Scientist: One tyrosine catches my eye on this target, the R3H domain-containing protein from Acanthopleuribacteraceae: a broad aromatic ring with a histidine close by in the sequence. Here are the two chains I'm starting from.

Target: MTESIQMASAEVELLESTLRGLLEQLELTVELETEISENAVYFNIVGDDQEYFQHNRGELLRDMTYLLHTLHRKAFPESENDVKVDAGNLVRDKERELCDMAMSAAQRAMDTGKEVLMAPLNPYERRIVHMALQEHDHLETESMGEGHLKRIAIRQVNTSEVAADEV
Starting binder: SIYYLLLLILKRRLAQIVKDKKGGKAKEAQDVADQFDKLIEKYQAHLADLAANPENAEERDAKEQKKLNKIVDPLMKRVRKIPKSN

The tyrosine is the target's Y52 and the histidine is its H55. Around them the target offers leucines such as L26, L28, L60 and L67, and acids such as E59 and D63. What are we relying on when we compare candidates?

Colleague: Computation alone. The structures are modelled, and so is every verdict on whether a change strengthens, weakens or preserves binding; nothing here is measured. The starting binder is the current lead by default, but it has no confidently predicted pose, so its contacts can't be read.

Scientist: Then the first change is L14→F, on the binder's first helix. We can't say what L14 touches. Where does the F14 candidate land relative to the current lead?

Colleague: Far above it, by prediction, so L14→F is carried forward. The model now has a confident pose, with the binder's F14 packed against the target's L26, L28 and Y52. A likely reason is that a large aromatic side chain offers more apolar surface to those leucines and the tyrosine than leucine does.

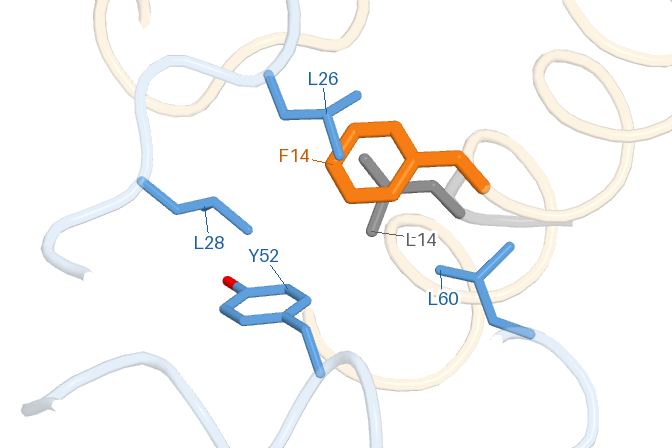
Close-up of L14→F, with the old side chain in gray, the new one in orange and the target's L26, L28, Y52 and L60 in blue. In every panel, a dashed line is a polar contact in that particular model; the description keeps to bonds found in a majority of the models.

Scientist: Next is I17→V, one turn further along that helix. The binder's I17 packs against the target's Y52, H55 and L60. Should this candidate bind worse than the current lead?

Colleague: No, about the same is predicted, so I17 stays. V17 keeps Y52 and H55 but loses L60, while the binder's L10 picks up a contact with the target's L22. Valine is just as apolar and only slightly smaller, which probably explains why so little changes.

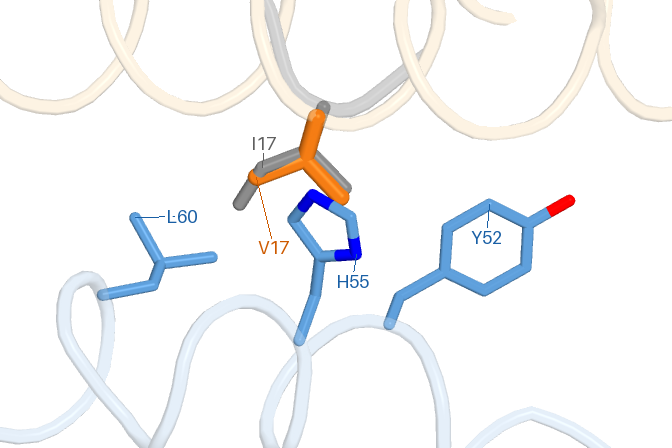
Close-up of I17→V beside the target's Y52, H55 and L60.

Scientist: Now the third helix: K81→W. The binder's K81 has no steady contact with the target. Is predicted binding gained or reduced?

Colleague: Reduced, and by a wide margin, so K81 stays. The W81 candidate has no confident pose, leaving no new contacts to interpret. The old contacts don't explain the drop either. I can only infer that swapping a charged side chain for a large, mostly apolar one is badly tolerated here.

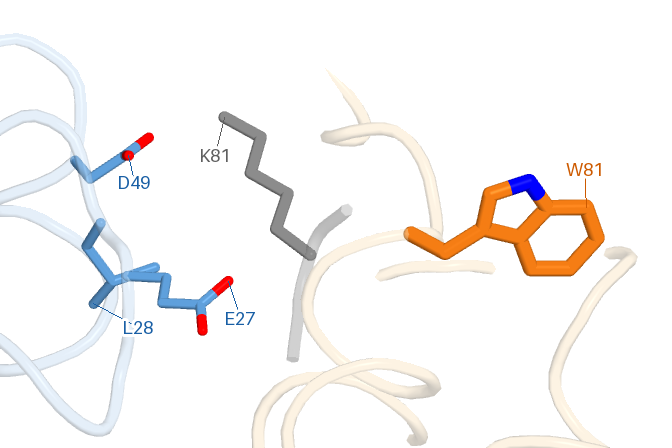
Close-up of K81→W, with the target's E27, L28 and D49 drawn.

Scientist: Back on the first helix, K11→L. The binder's K11 makes a hydrogen bond to the target's Q25. Does losing the lysine render the binder less effective?

Colleague: No, more effective, according to the prediction. The gain is a plain one, and K11→L joins L14→F in the current lead. The contacts alone wouldn't suggest it: the hydrogen bond is gone, and L11 only grazes Q25 and L26. Perhaps an apolar side chain is simply more at home beside L26 than a charged one.

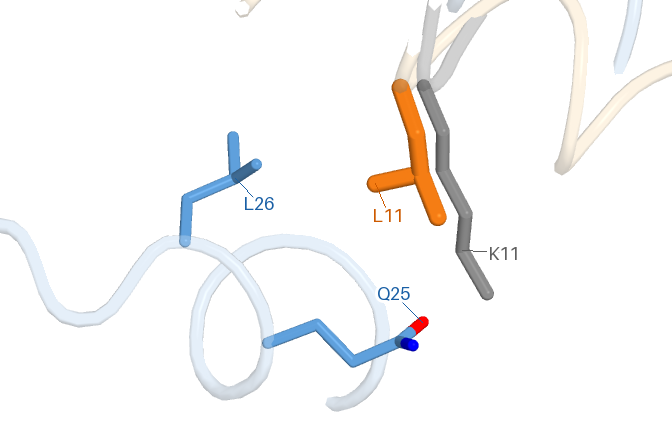
Close-up of K11→L near the target's Q25 and L26.

Scientist: L6→M is next, nearer the start of the helix. The binder's L6 packs against the target's Y66, L67 and T70. Where does M6 land?

Colleague: Below the current lead in the predictions, so L6 stays. M6 still packs against the same three target residues, so the contact list doesn't account for the loss. Methionine is apolar too, but longer and more flexible, and it may fill the space less well.

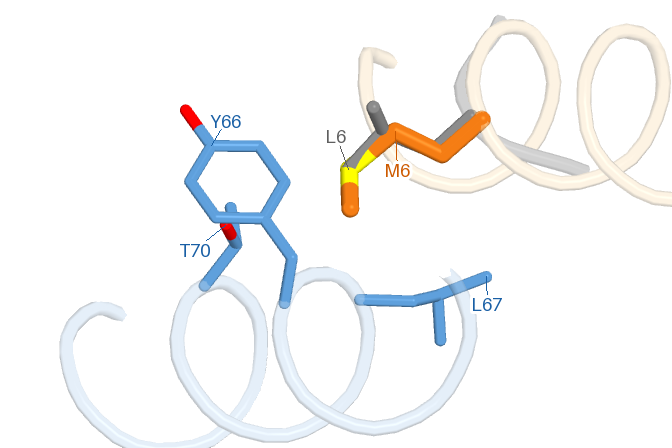
Close-up of L6→M against the target's Y66, L67 and T70.

Scientist: Then Y3→L, close to the binder's first residue. Y3 packs against the target's T18 and L67. Should the L3 candidate bind worse than the current lead?

Colleague: No, it is expected to bind better, again by a plain step, so Y3→L is carried forward with K11→L and L14→F. L3 packs against the target's T70 and L71 instead. Elsewhere, the binder's L10 gains D63, P83 gains Y52, and K84 forms a salt bridge with E27, while R13 loses its packing on D63 and F14 its contact with Y52. Leucine's smaller, fully apolar side chain may suit L71, though the other shifts could contribute as well.

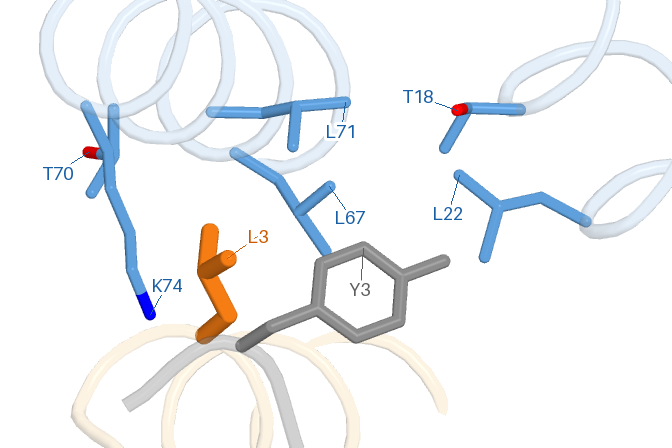
Close-up of Y3→L, with the target's T18, L22, L67, T70, L71 and K74 drawn.

Scientist: With the lead changed, I17→V comes round again. I17 still packs against the target's Y52, H55 and L60. Is predicted binding gained or reduced this time?

Colleague: Neither; it is about level, and I17 stays. V17 again holds Y52 and H55 and gives up L60. The similar size and apolar character of the two side chains remain the likeliest reason.

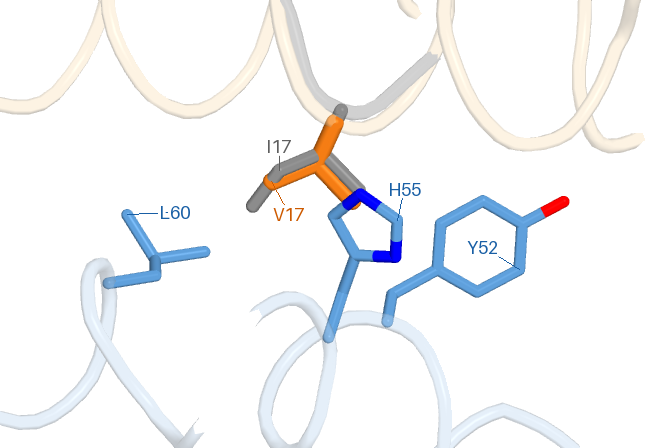
Close-up of I17→V in the newer lead, beside the target's Y52, H55 and L60.

Scientist: Now R13→W. The binder's R13 packs against the target's E59 and L60 and forms salt bridges with E59 and D63. Does tryptophan there render the binder less effective?

Colleague: Yes, far less effective in the predictions, so R13 stays. The model no longer gives a confident pose, and no contacts can be assigned to W13. The probable reason is charge: tryptophan has no positive charge to set against the two acids.

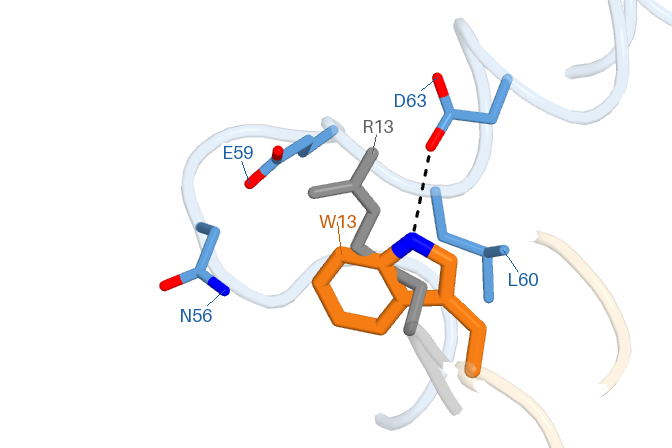
Close-up of R13→W near the target's N56, E59, L60 and D63.

Scientist: What about F14→M? In the current lead, the binder's F14 packs against the target's L26 and L28. Where does M14 land?

Colleague: Far below the lead, as modelled, so F14 stays. M14 reaches L26 and L60 but not L28. Around it, the binder's D20 loses its hydrogen bond to H55, P83 lets go of Y52, and K84 loses its salt bridge with E27, while R80 gains packing on Q25. Methionine is apolar but not aromatic, and neither is the original leucine, which also ranks far below phenylalanine here. That suggests the ring matters.

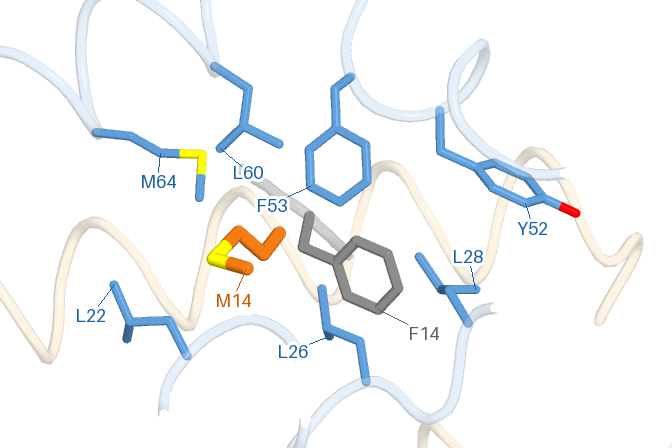
Close-up of F14→M, with target residues including L26, L28, Y52 and L60 drawn.

Scientist: On the third helix, V79→I. The binder's V79 has no steady contact with the target. Should the I79 candidate bind worse than the current lead?

Colleague: No, about the same is predicted, and V79 stays. I79 doesn't touch the target steadily either. Nearby, P83 loses Y52 and K84 swaps its salt bridge with E27 for a hydrogen bond from its backbone to Y52. One small apolar side chain replaces another away from the target, so a level result is unsurprising.

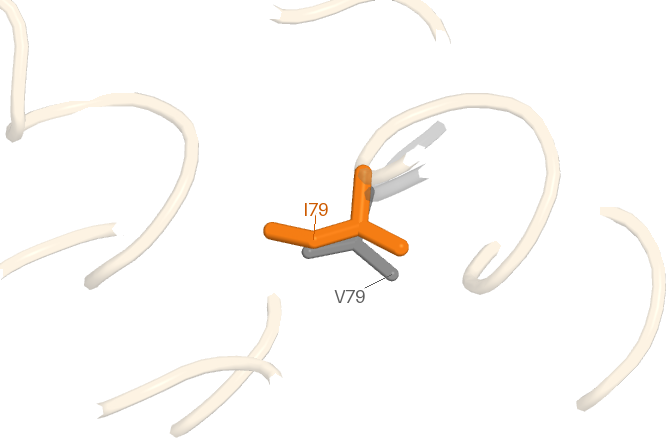
Close-up of V79→I, where no target residue is near enough to be drawn.

Scientist: R13 again, this time R13→I. The arginine has the same packing on E59 and L60 and the same salt bridges with E59 and D63. Is predicted binding gained or reduced?

Colleague: Reduced, by a large margin; R13 stays. Once more there is no confident pose to read contacts from. Isoleucine is much smaller than tryptophan but equally uncharged, which fits the idea that the lost charge is the problem.

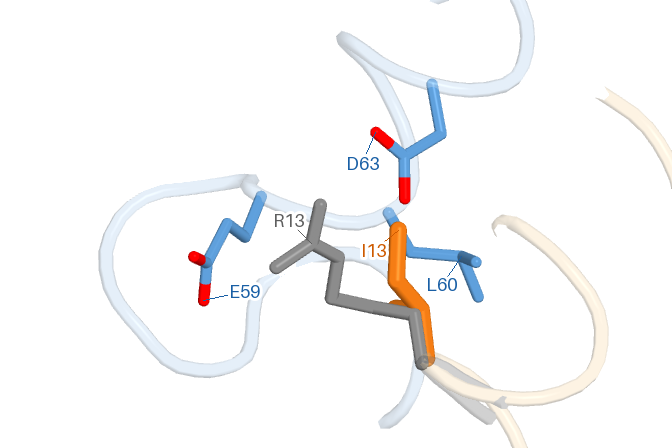
Close-up of R13→I, with the variant laid onto the earlier design's pose beside the target's E59, L60 and D63.

Scientist: Next, K42→E on the second helix. The binder's K42 has no steady contact with the target. Does reversing its charge render the binder less effective?

Colleague: No, it is predicted to be about equally effective, and K42 stays. E42 makes no steady contact either. Other contacts shuffle: the binder's L11 gains Q25 and F14 gains Y52, while P83 loses Y52 and K84 loses E27. Being away from the target probably makes the charge at this position unimportant for binding.

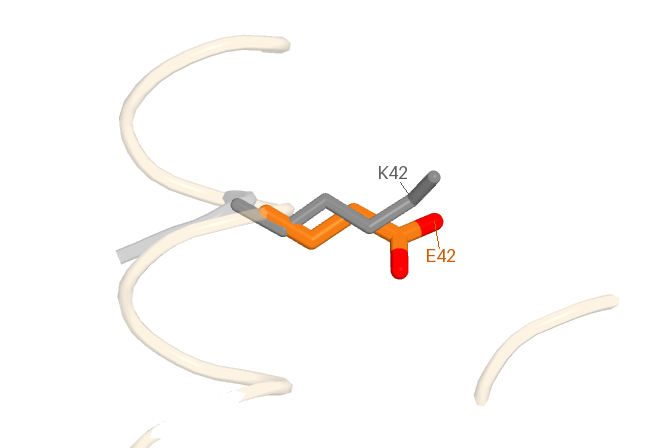
Close-up of K42→E, with no target residue near enough to be drawn.

Scientist: L7→F returns us to the first helix. The binder's L7 only brushes the target's L22, Q25 and L67. Where does F7 land?

Colleague: On par with the current lead by prediction, so L7 stays. F7 packs properly against L22 and Q25, and the binder's R80 gains a hydrogen bond to Q25, but L10 loses D63. The larger ring finds more to touch, yet that brings no predicted advantage, and the contacts don't say why.

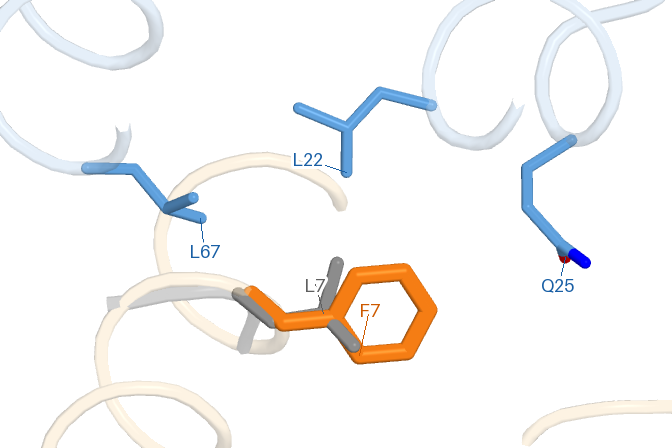
Close-up of L7→F near the target's L22, Q25 and L67.

Scientist: K84→R, towards the binder's far end, keeps the positive charge. K84 forms a salt bridge with the target's E27. Should R84 bind worse than the current lead?

Colleague: No, about as well, the predictions say, and K84 stays. R84 has no steady contact with the target, so the salt bridge is gone, and the binder's P83 also loses Y52. Since the ranking barely moves, that salt bridge probably contributes little.

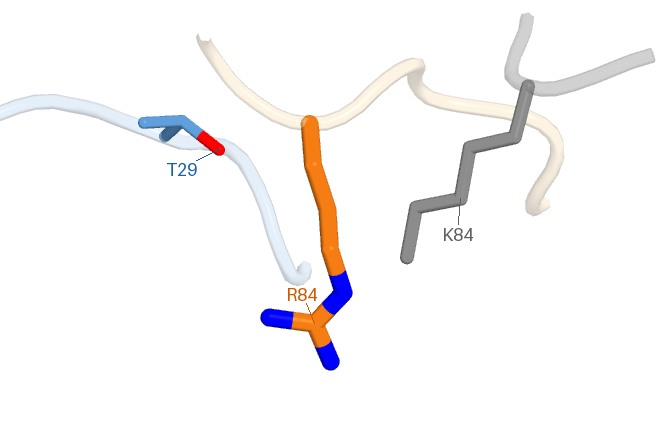
Close-up of K84→R, with the old binder laid onto the new pose and the target's T29 drawn.

Scientist: Position 6 once more, now L6→F. The leucine packs against the target's Y66, L67 and T70. Is predicted binding gained or reduced?

Colleague: Reduced, and heavily, so L6 stays. F6 packs against the same three target residues; the binder's R13 gains packing on D63, and K84 loses E27. The contacts don't explain so large a fall. Methionine and phenylalanine both differ from leucine in shape, so I'd infer that this spot is particular about fit as well as greasiness.

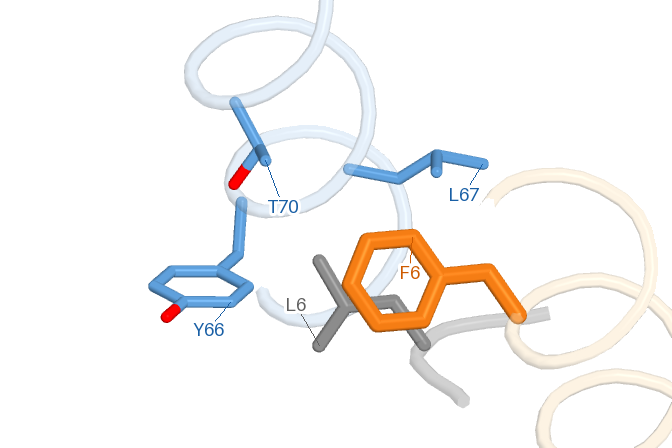
Close-up of L6→F against the target's Y66, L67 and T70.

Scientist: G23→P sits in the loop after the first helix. The binder's G23 has no steady contact with the target. Does proline render the binder less effective?

Colleague: No, the predicted effect is about nil, and G23 stays. P23 doesn't contact the target steadily either. P83 loses Y52 and K84 loses E27, as in several other level candidates, so neither contact looks decisive. A position that doesn't touch the target has little direct way to alter binding.

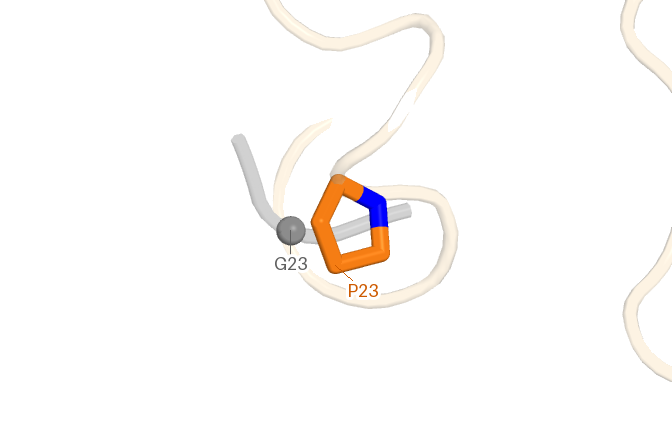
Close-up of G23→P, with no target residue near enough to be drawn.

Scientist: Now R13→G, which removes the side chain altogether. R13 is still packing on E59 and L60 and bridging to E59 and D63. Where does G13 land?

Colleague: Far below the current lead in the predictions, so R13 stays. G13 just grazes L60. The binder's F14 shifts to L22, L60 and M64 and loses L28, while L10 loses D63 and I17 loses H55. The missing positive charge is again the likely cause, and here the neighboring contacts are disturbed too.

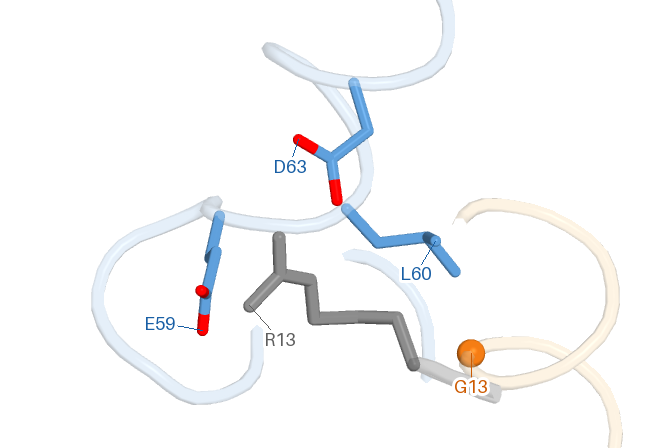
Close-up of R13→G beside the target's E59, L60 and D63.

Scientist: And R13→M, a long side chain without the charge? The arginine's contacts are unchanged: E59 and L60 by packing, E59 and D63 by salt bridge. Should M13 bind worse than the current lead?

Colleague: Yes, far worse is predicted, with no confident pose, so R13 stays. Methionine keeps much of the length but none of the charge. As with tryptophan, isoleucine and glycine, that points to charge as the likely need.

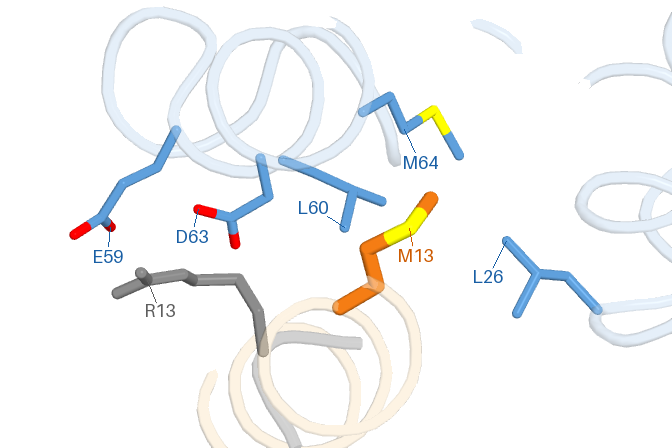
Close-up of R13→M, with the variant laid onto the earlier design's pose and target residues including E59, L60 and D63 drawn.

Scientist: So which binder do we finish with?

Colleague: The one carrying Y3→L, K11→L and L14→F, predicted to be far better than the starting binder and with a confidently modelled interface.

Final binder: SILYLLLLILLRRFAQIVKDKKGGKAKEAQDVADQFDKLIEKYQAHLADLAANPENAEERDAKEQKKLNKIVDPLMKRVRKIPKSN

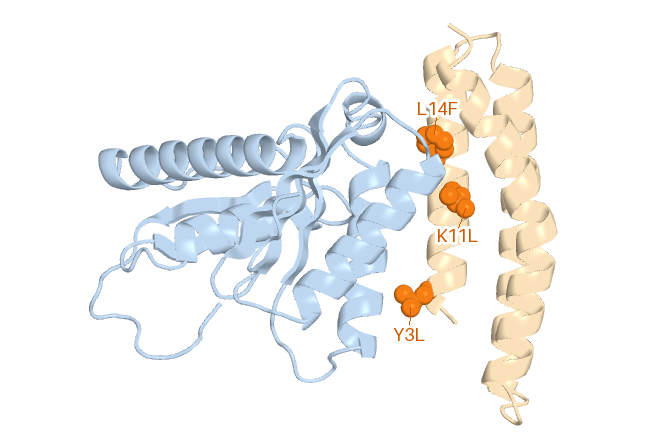
The whole final complex, with the target in pale blue, the binder in pale orange and the side chains that differ from the start as orange spheres.

Scientist: What does this target want from a binder, then?

Colleague: The predictions favor a first helix that is mostly apolar, with one positive charge set among the greasy residues. That charge is R13, facing the target's E59 and D63; every uncharged replacement tried there falls far behind. Position 14 wants an aromatic ring against L26 and L28, since leucine and methionine both do far worse. Position 6 wants leucine against Y66, L67 and T70, and neither methionine nor phenylalanine is a good substitute.

Scientist: And the less demanding positions?

Colleague: Leucine is favored over tyrosine at position 3, near T70 and L71, and over lysine at position 11, though only one replacement is tried at each and the contacts at 11 are thin. Position 17 needs a medium-sized apolar side chain near Y52 and H55, and isoleucine or valine will serve. L10 packs on L60, D63 and M64 in the final model, but it is never varied, so its importance is untested. On the third helix, K84's salt bridge with E27 looks dispensable. What to avoid is an uncharged residue at 13, a non-aromatic one at 14, or a tryptophan at 81, where the reason remains unclear.